Mutating a nanobody against CheD 2

The target is the probable chemoreceptor glutamine deamidase CheD 2 (cheD2) from Syntrophus aciditrophicus.

Target sequence: MNSKAIKPSCEYFLLPGYIFMSPEPYLISTVVGSSVAVALWDADSKLGGMLSFLYPFRESSAESTAIYGNVAITYMVRMFREEGAKKKNLRSQIFGGAESDCCEADQIAHENVKTARSVLKKHGIKVISEDVGGRLGRKIVYNTFQNEALIYKVNTLRNSDWYPYDGQGRQA

Starting nanobody: QVQLQESGGGLVQAGGSLRLSCTTSGFTFSSYAFSWFRQAPGEEREFVGAISWSGGRTDYADSVKGRFTISRDNAKNTFYLQMNSLKTEDTAVYYCAAKTRFVYSGTYTEYDYWGQGTQVTVSS

Backbone model:
């Protein structure tokens, strides 16, 4: 019996290079190819969030943007800690890093996954689930209330797969 | 529906103190992070300070650090700005702002809701 599933009424579509987090229950949707998404969740407060990054690492902080994995993960972890989350209560999940026919894209996919693992380990954060690699893109719906993700493997990502709702005129 | 209302503004002499309140309605108060901003005539709105969702972290502009204190009382759905050692340059309209979510790409932070503002005037 799945009677405890209170489905969040709030939805957010996470674009590449963005971090989203909220103490409210959300369904966070995103799509990843060679890019990587990381879900982070505080078991005590149910604070949850997700980030999506395109490139693994930036050494310089002159342009601190969330398109780089090391920057995005470090920033989101800091935000959780500033809200009082303790490392032992944080749970993370890693998605993406699909391989392609192009050597450069394949290298980026691998390095993105490696970066996510490395940075989360550096912060002492438990990775409880991974769905990485392979040759298929992923559409992900993450429920921050339950800390659960639904993953749909796809051969091709379309514009409608990025914006299942009205993404351009969403603000009514 | 969702409303923020500032109060507690007024005229005060330099060196004095004033406490601003921001009362909220139409939402679950504990799910919001809050900030104070101020705007003097002819100036852009400037950040004054913020308090996190949990209340465990506060942050202040350098110009007010040590003189202003932000707090929240979830039981009263109220968010406060205590202003001590006031200076004439603190004269401005003060606004409270709230957000239920954090969206970041490296360039900006959005606030979901803003109050109408309350005038603070510090005379010498």
């Amino acid at each position: 019996m799945n009677s405890k599933a209170i489905k969040p009424s709030c939805e957010y579509f996470l674009l590449p290079g963005y971090i989203f987090m909220s103490p409210e229950p959300y369904l966070i949707s995103t799509v990843v190819g060679s890019s990587v998404a990381v879900a982070l969740w505080d078991a005590d407060s149910k604070l949850g969030g997700m980030l999506s990054f395109l490139y693994p690492f930036r050494e310089s902080s002159a342009e601190s943007t969330a398109i780089y994995g090391n920057v995005a993960i470090t920033y989101m972890v800091r935000m959780f800690r500033e809200e009082g989350a303790k490392k032992k209560n944080l749970r993370s999940q890693i998605f993406g890093g699909a391989e392609s026919d192009c050597c450069e894209a394949d290298q980026i996919a691998h390095e993105n996954v490696k970066t996510a693992r490395s940075v989360l380990k550096k912060h002492g954060i438990k990775v409880i689930s991974e769905d990485v690699g392979g040759r298929l893109g992923r559409k992900i719906v993450y429920n921050t209330f339950q800390n659960e993700a639904l993953i749909y493997k796809v051969n091709t990502l379309r514009n409608s797969d990025w914006y299942p709702y009205d993404g351009q005129g969403r603000q009514a | 529906q969702v409303q923020l209302q500032e109060s507690g503004g007024g005229l005060v002499q330099a060196g004095g103190s004033l406490r601003l309140s921001c009362t909220t309605s139409g939402f679950t108060f504990s799910s919001y992070a809050f900030s104070w901003f101020r705007q003097a005539p002819g100036e852009e709105r400037e950040f004054v300070g913020a308090i996190s969702w949990s209340g465990g972290r506060t942050d202040y502009a350098d110009s007010v650090k040590g003189r202003f204190t932000i707090s929240r009382d979830n039981a009263k759905n109220t968010f406060y700005l205590q202003m001590n050692s006031l200076k004439t340059e603190d004269t401005a309209v003060y606004y409270c702002a709230a957000k239920t979510r954090f969206v970041y790409s490296g360039t900006y932070t959005e606030y979901d809701y803003w109050g109408q503002g309350t005038q603070v005037t510090v005379s010498s």

All structures and binding effects below were computed, and none was measured.

The first variant carried Leu11Phe in the nanobody framework (residues are numbered sequentially along each chain). The starting design had no reliable docked position, so Leu11 had no assignable partner. With this mutation, the predicted interaction was essentially undisturbed. The placement stayed uncertain, and the start remained the current lead.

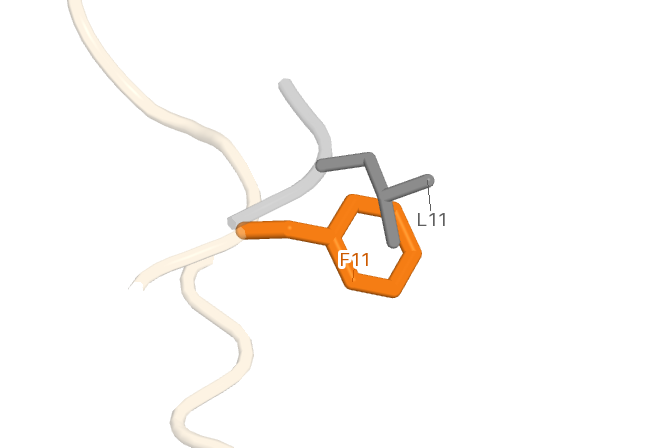
Leu11Phe, with the old side chain gray and the new one orange; target residues, blue in close-ups, are too distant to appear. Throughout, dashed lines are the polar contacts of just the one model drawn; the description keeps to bonds found in a majority of the models.

Next came Trp53Lys+Arg101Phe, in CDR2 and CDR3, where the original contacts were likewise unknown. Against the current lead, predicted binding was worse. One loop had lost an aromatic ring and the other a positive charge, but without a dependable complex neither change could be blamed.

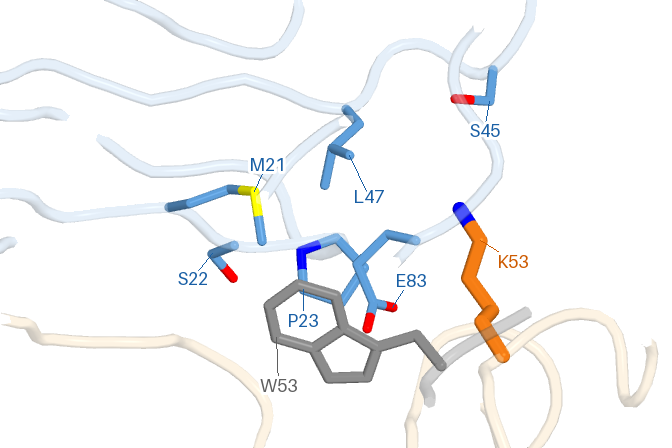
Trp53Lys, with target residues including Met21, Pro23 and Glu83.

Ser35Gly removed a small CDR1 side chain with no assignable contacts. The bottom line was poorer predicted binding. Glycine loosens a backbone, but the docking was too uncertain to show whether that mattered.

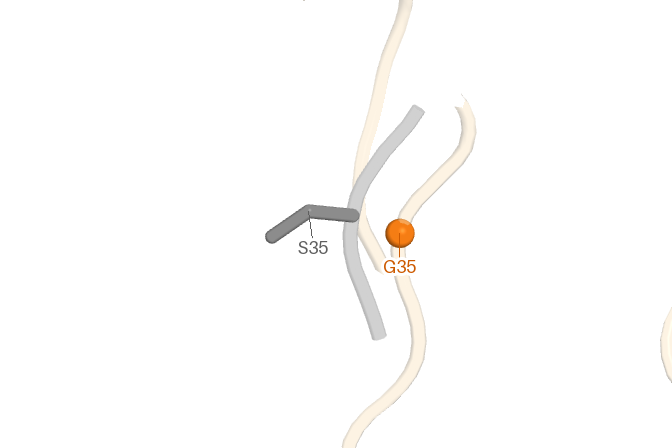
Ser35Gly, with no target residue close enough to draw.

Gln1Ala+Thr107Leu+Glu110Ala replaced polar residues at the N-terminus and in CDR3, none with a known partner. The consequence was weakened binding in the prediction. These nonpolar replacements did not give the nanobody a settled position.

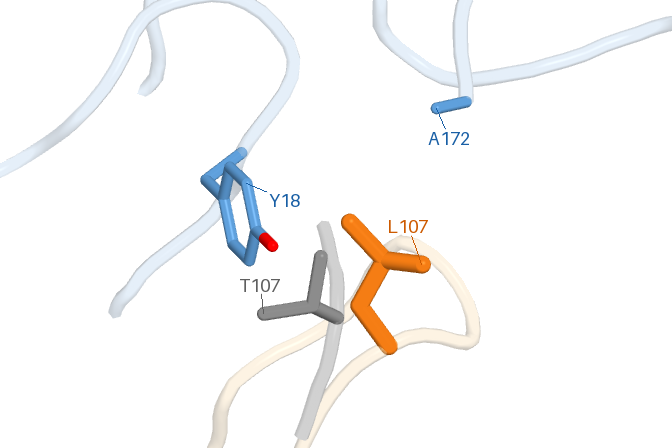
Thr107Leu near target Tyr18 and Ala172, with the old binder laid onto the new pose.

Glu43Lys+Asp59Tyr+Thr107Leu altered the framework, CDR2 and CDR3, again with no established contacts to lose. The mutations left the modelled interaction about where it was. No convincing complex emerged, and the start was kept.

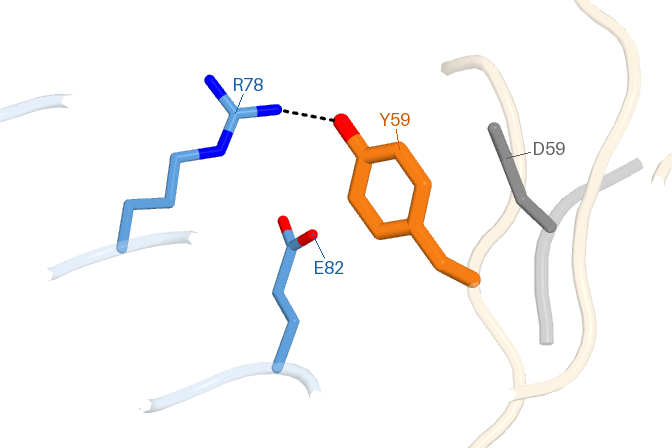
Asp59Tyr, with target Arg78 and Glu82.

Ser35Gly+Gly106Thr+Glu110Ala changed CDR1 and CDR3 of the same uncertainly placed design. Compared with the current lead, predicted binding was far better, and this variant took over.

There was now a defined interface. The nanobody's Ala110 rested against target Tyr18, its Thr106 grazed target Ser64 and Thr65, and its Gly35 made no consistent contact. A methyl group plausibly suited the tyrosine ring better than a carboxylate, and threonine may have stiffened CDR3. Still, Ser35Gly and Glu110Ala had each appeared in a poorer variant, and Gly106Thr was never tried alone, so the credit belonged to the combination.

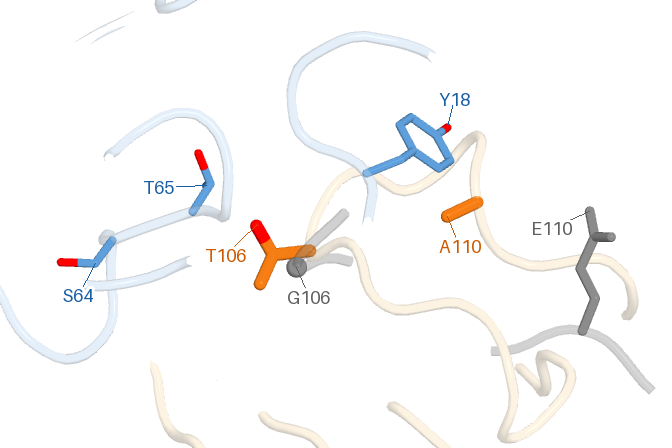
Gly106Thr+Glu110Ala, with target Tyr18, Ser64 and Thr65.

Leu11Phe was then tried on this background, where Leu11 lay off the interface. The bottom line was that predicted binding hardly moved, and the mutation was not kept. Phe11 did not engage the target either. Elsewhere, the nanobody's Arg57 traded contact with target Arg78 for a hydrogen bond to target Tyr75, among other adjustments with no evident net benefit.

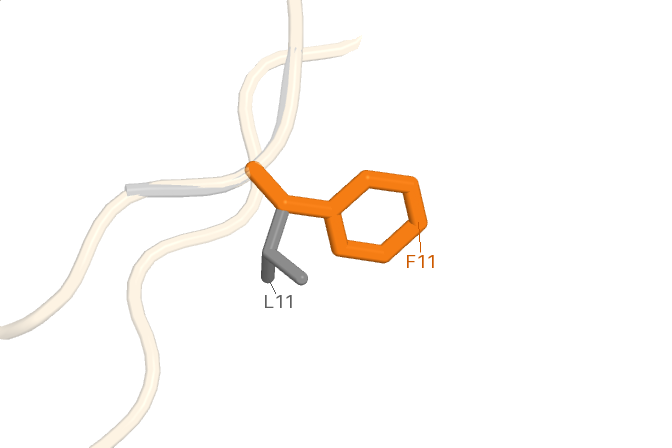
Leu11Phe, with the old binder laid onto the new pose and no target residue in range.

Arg101Tyr+Phe102Met changed neighbors in CDR3. Arg101 had formed a salt bridge with target Glu83, while Phe102 lay against target Met21 and Pro23 and paired its backbone with that of Met21. The consequence was weakened predicted binding.

The nanobody shifted, bringing Tyr101 against target Phe20 and Tyr26. Met102 kept its hold on Met21 but not Pro23, and CDR2's Ser52 and Ser54 lost their hydrogen bonds to target Glu82. The new aromatic contacts probably could not repay the lost charge pair and the disturbed CDR2, though the two mutations were not separated.

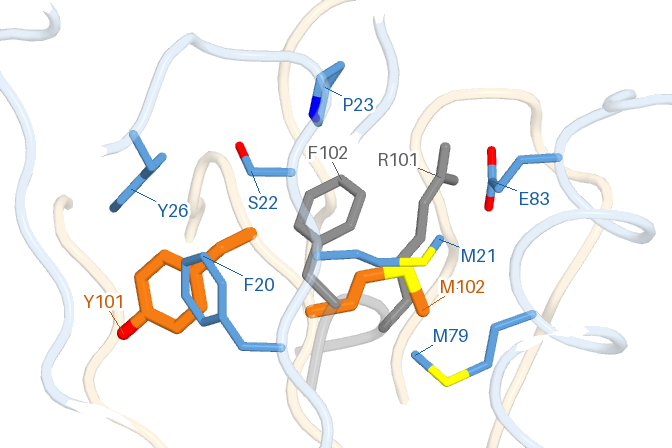
Arg101Tyr+Phe102Met, with target residues including Phe20, Met21, Pro23, Tyr26 and Glu83.

Glu43Lys+Ala75Ser involved framework residues with no lasting target contact. Under these mutations the computed interaction was undisturbed, and the current lead stood. Neither new residue engaged the target, which may be why even a charge reversal was tolerated.

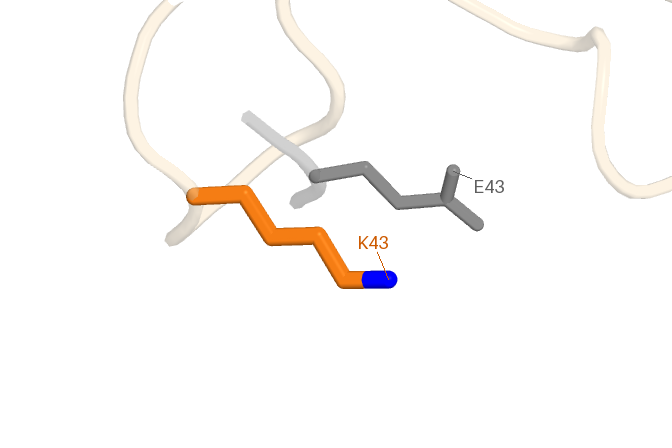
Glu43Lys, with no target residue near enough to show.

Arg57Ser+Thr107Leu+Thr109Ser came next. In CDR2, Arg57 had made a salt bridge with target Glu82 while leaning on target Arg78. In CDR3, Thr107 brushed target Tyr18 and Thr109 hydrogen-bonded to it. Relative to the current lead, predicted binding was slightly better, and all three mutations were carried forward.

Ser57 held Glu82 through a hydrogen bond, Leu107 settled against Tyr18, and Ser109 preserved the bond to that tyrosine. The nanobody's Ala110 also gained a backbone hydrogen bond to Tyr18, although its Trp53 lost contact with Glu82. Fuller coverage of the ring, or relief from having two arginines side by side, could explain the small gain.

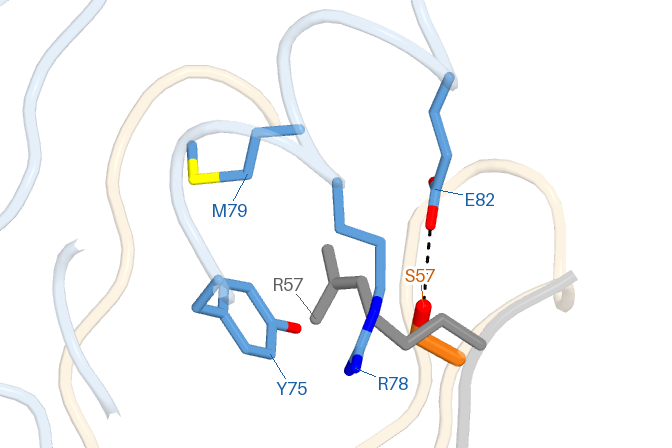
Arg57Ser, with target Tyr75, Arg78, Met79 and Glu82.

In Thr24Ala+Phe34Met+Asp59Tyr, only Asp59 of the original residues had reached the target, skimming its Ser64 and Tyr75. The bottom line was roughly unaffected binding in the model, so the set was dropped. Tyr59 lay against target Tyr75, while Ala24 and Met34 stayed off the interface. The nanobody's Trp53 regained contact with target Glu82, but its Ser109 and Ala110 lost their hydrogen bonds to target Tyr18, so gains and losses may have cancelled.

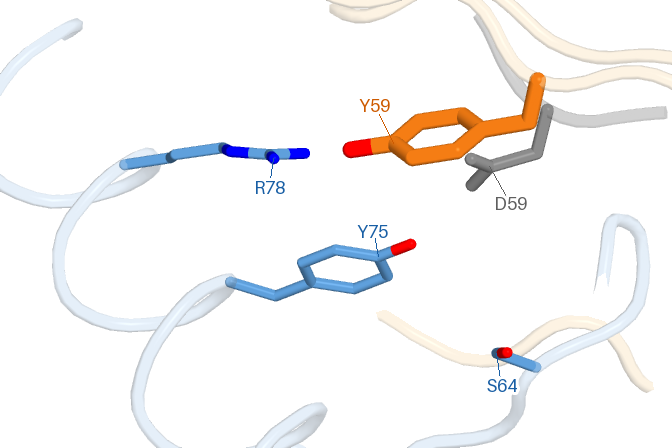
Asp59Tyr, with target Ser64, Tyr75 and Arg78.

Asp59Tyr+Ala75Ser replaced the same lightly engaged aspartate along with a framework alanine that had no target partner. The consequence was weakened predicted binding. Tyr59 contacted target Ser64 and Tyr75, and new contacts appeared at the target's N-terminus. However, the nanobody's Val103 came away from target Tyr12, and its Ala110 let go of target Tyr18 altogether. Since Ala75Ser had been tolerated in an earlier pair, the bulky tyrosine was the likelier cause, with a cost that seemed to depend on the accompanying mutations.

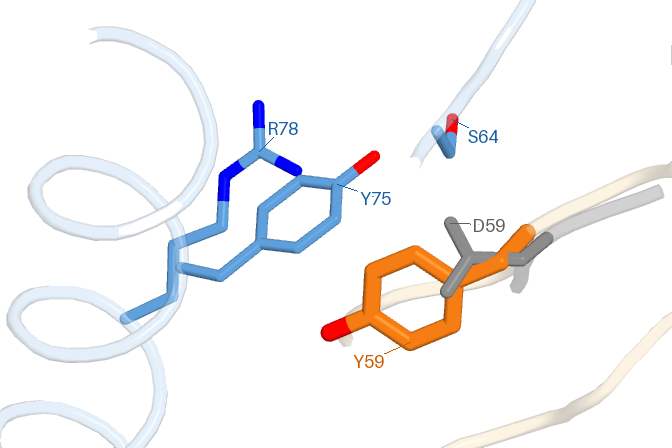
Asp59Tyr in the double mutant, with target Ser64, Tyr75 and Arg78.

Leu11Phe+Thr23Ala+Phe79Val+Tyr108Glu changed three framework residues and one in CDR3, none in steady contact with the target. Due to these mutations, the predicted interaction was reinforced, and the variant became the current lead. The replacements made no steady contacts either, so the interface did not explain the gain. Leu11Phe alone had twice been neutral, which suggested a role for the other mutations or the combination.

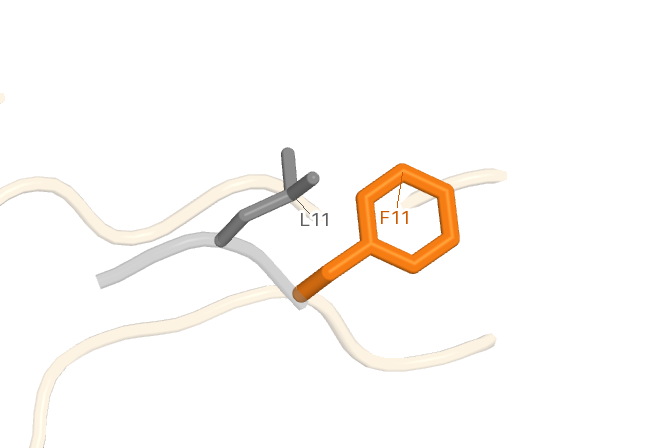
Leu11Phe in the quadruple mutant, with no target residue close enough to draw.

Asp59Ile replaced an aspartate that by now had no consistent target contact. Against the current lead, computed binding was worse. Ile59 reached target Ser64, but hydrogen bonds were lost from the nanobody's Ser57 backbone to target Glu82, from its Ser105 to the backbone of target Gly17, and from its Ala110 backbone to target Tyr18. That last bond vanished in every well-placed variant with a larger residue at 59, suggesting that bulk there nudged CDR3 out of position.

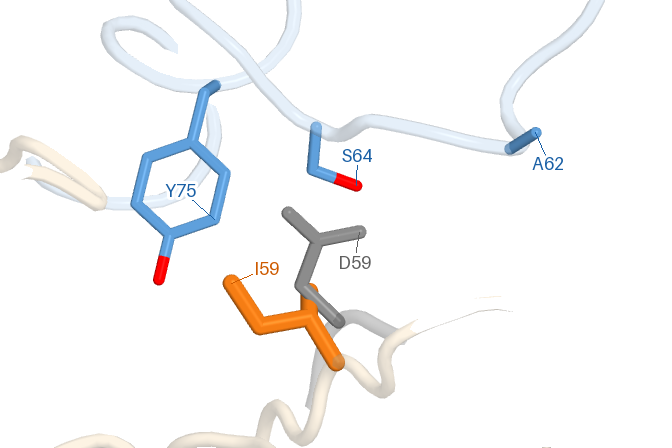
Asp59Ile, with target Ala62, Ser64 and Tyr75.

The best design overall was therefore Leu11Phe+Thr23Ala+Ser35Gly+Arg57Ser+Phe79Val+Gly106Thr+Thr107Leu+Tyr108Glu+Thr109Ser+Glu110Ala. It had a confidently modelled interface and far better predicted binding than the start.

Final sequence: QVQLQESGGGFVQAGGSLRLSCATSGFTFSSYAFGWFRQAPGEEREFVGAISWSGGSTDYADSVKGRFTISRDNAKNTVYLQMNSLKTEDTAVYYCAAKTRFVYSTLESAYDYWGQGTQVTVSS

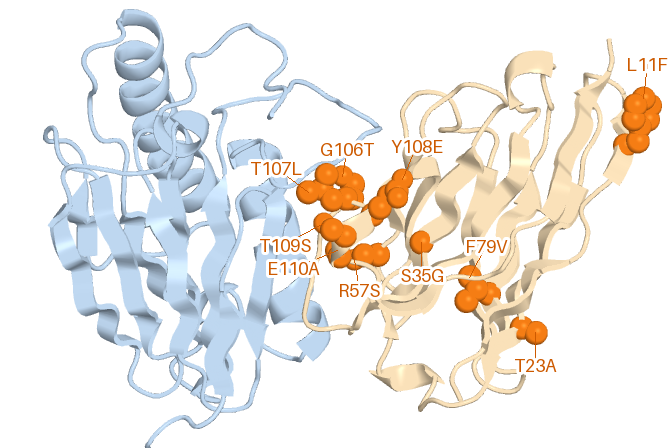
The final complex, with the target pale blue, the nanobody pale orange and side chains that differ from the start as orange spheres.

The predictions favored a CDR3 running along the target's strand, with the backbones of nanobody Phe102 and Tyr104 bonded to target Met21 and Ile19. Aromatic side chains suited both positions: Phe102 covered target Met21 and Pro23, and Tyr104 met target Ile19, Ala66, Tyr75 and Met79. Target Tyr18 was best surrounded by aliphatic and small polar residues, supplied by the nanobody's Val103, Ser105, Leu107, Ser109 and Ala110, while its Thr106 rested on target Ser64 and Thr65.

At the target's helix, the models favored CDR2 serines at 52, 54 and 57 as hydrogen-bond partners for target Glu82, with nanobody Trp53 and a positive Arg101 holding target Glu83. They disfavored both variants that put an aromatic residue at 101, though each carried a second mutation. They also gave no reward for bulk at nanobody position 59, where new contacts came at the expense of hydrogen bonding to target Tyr18.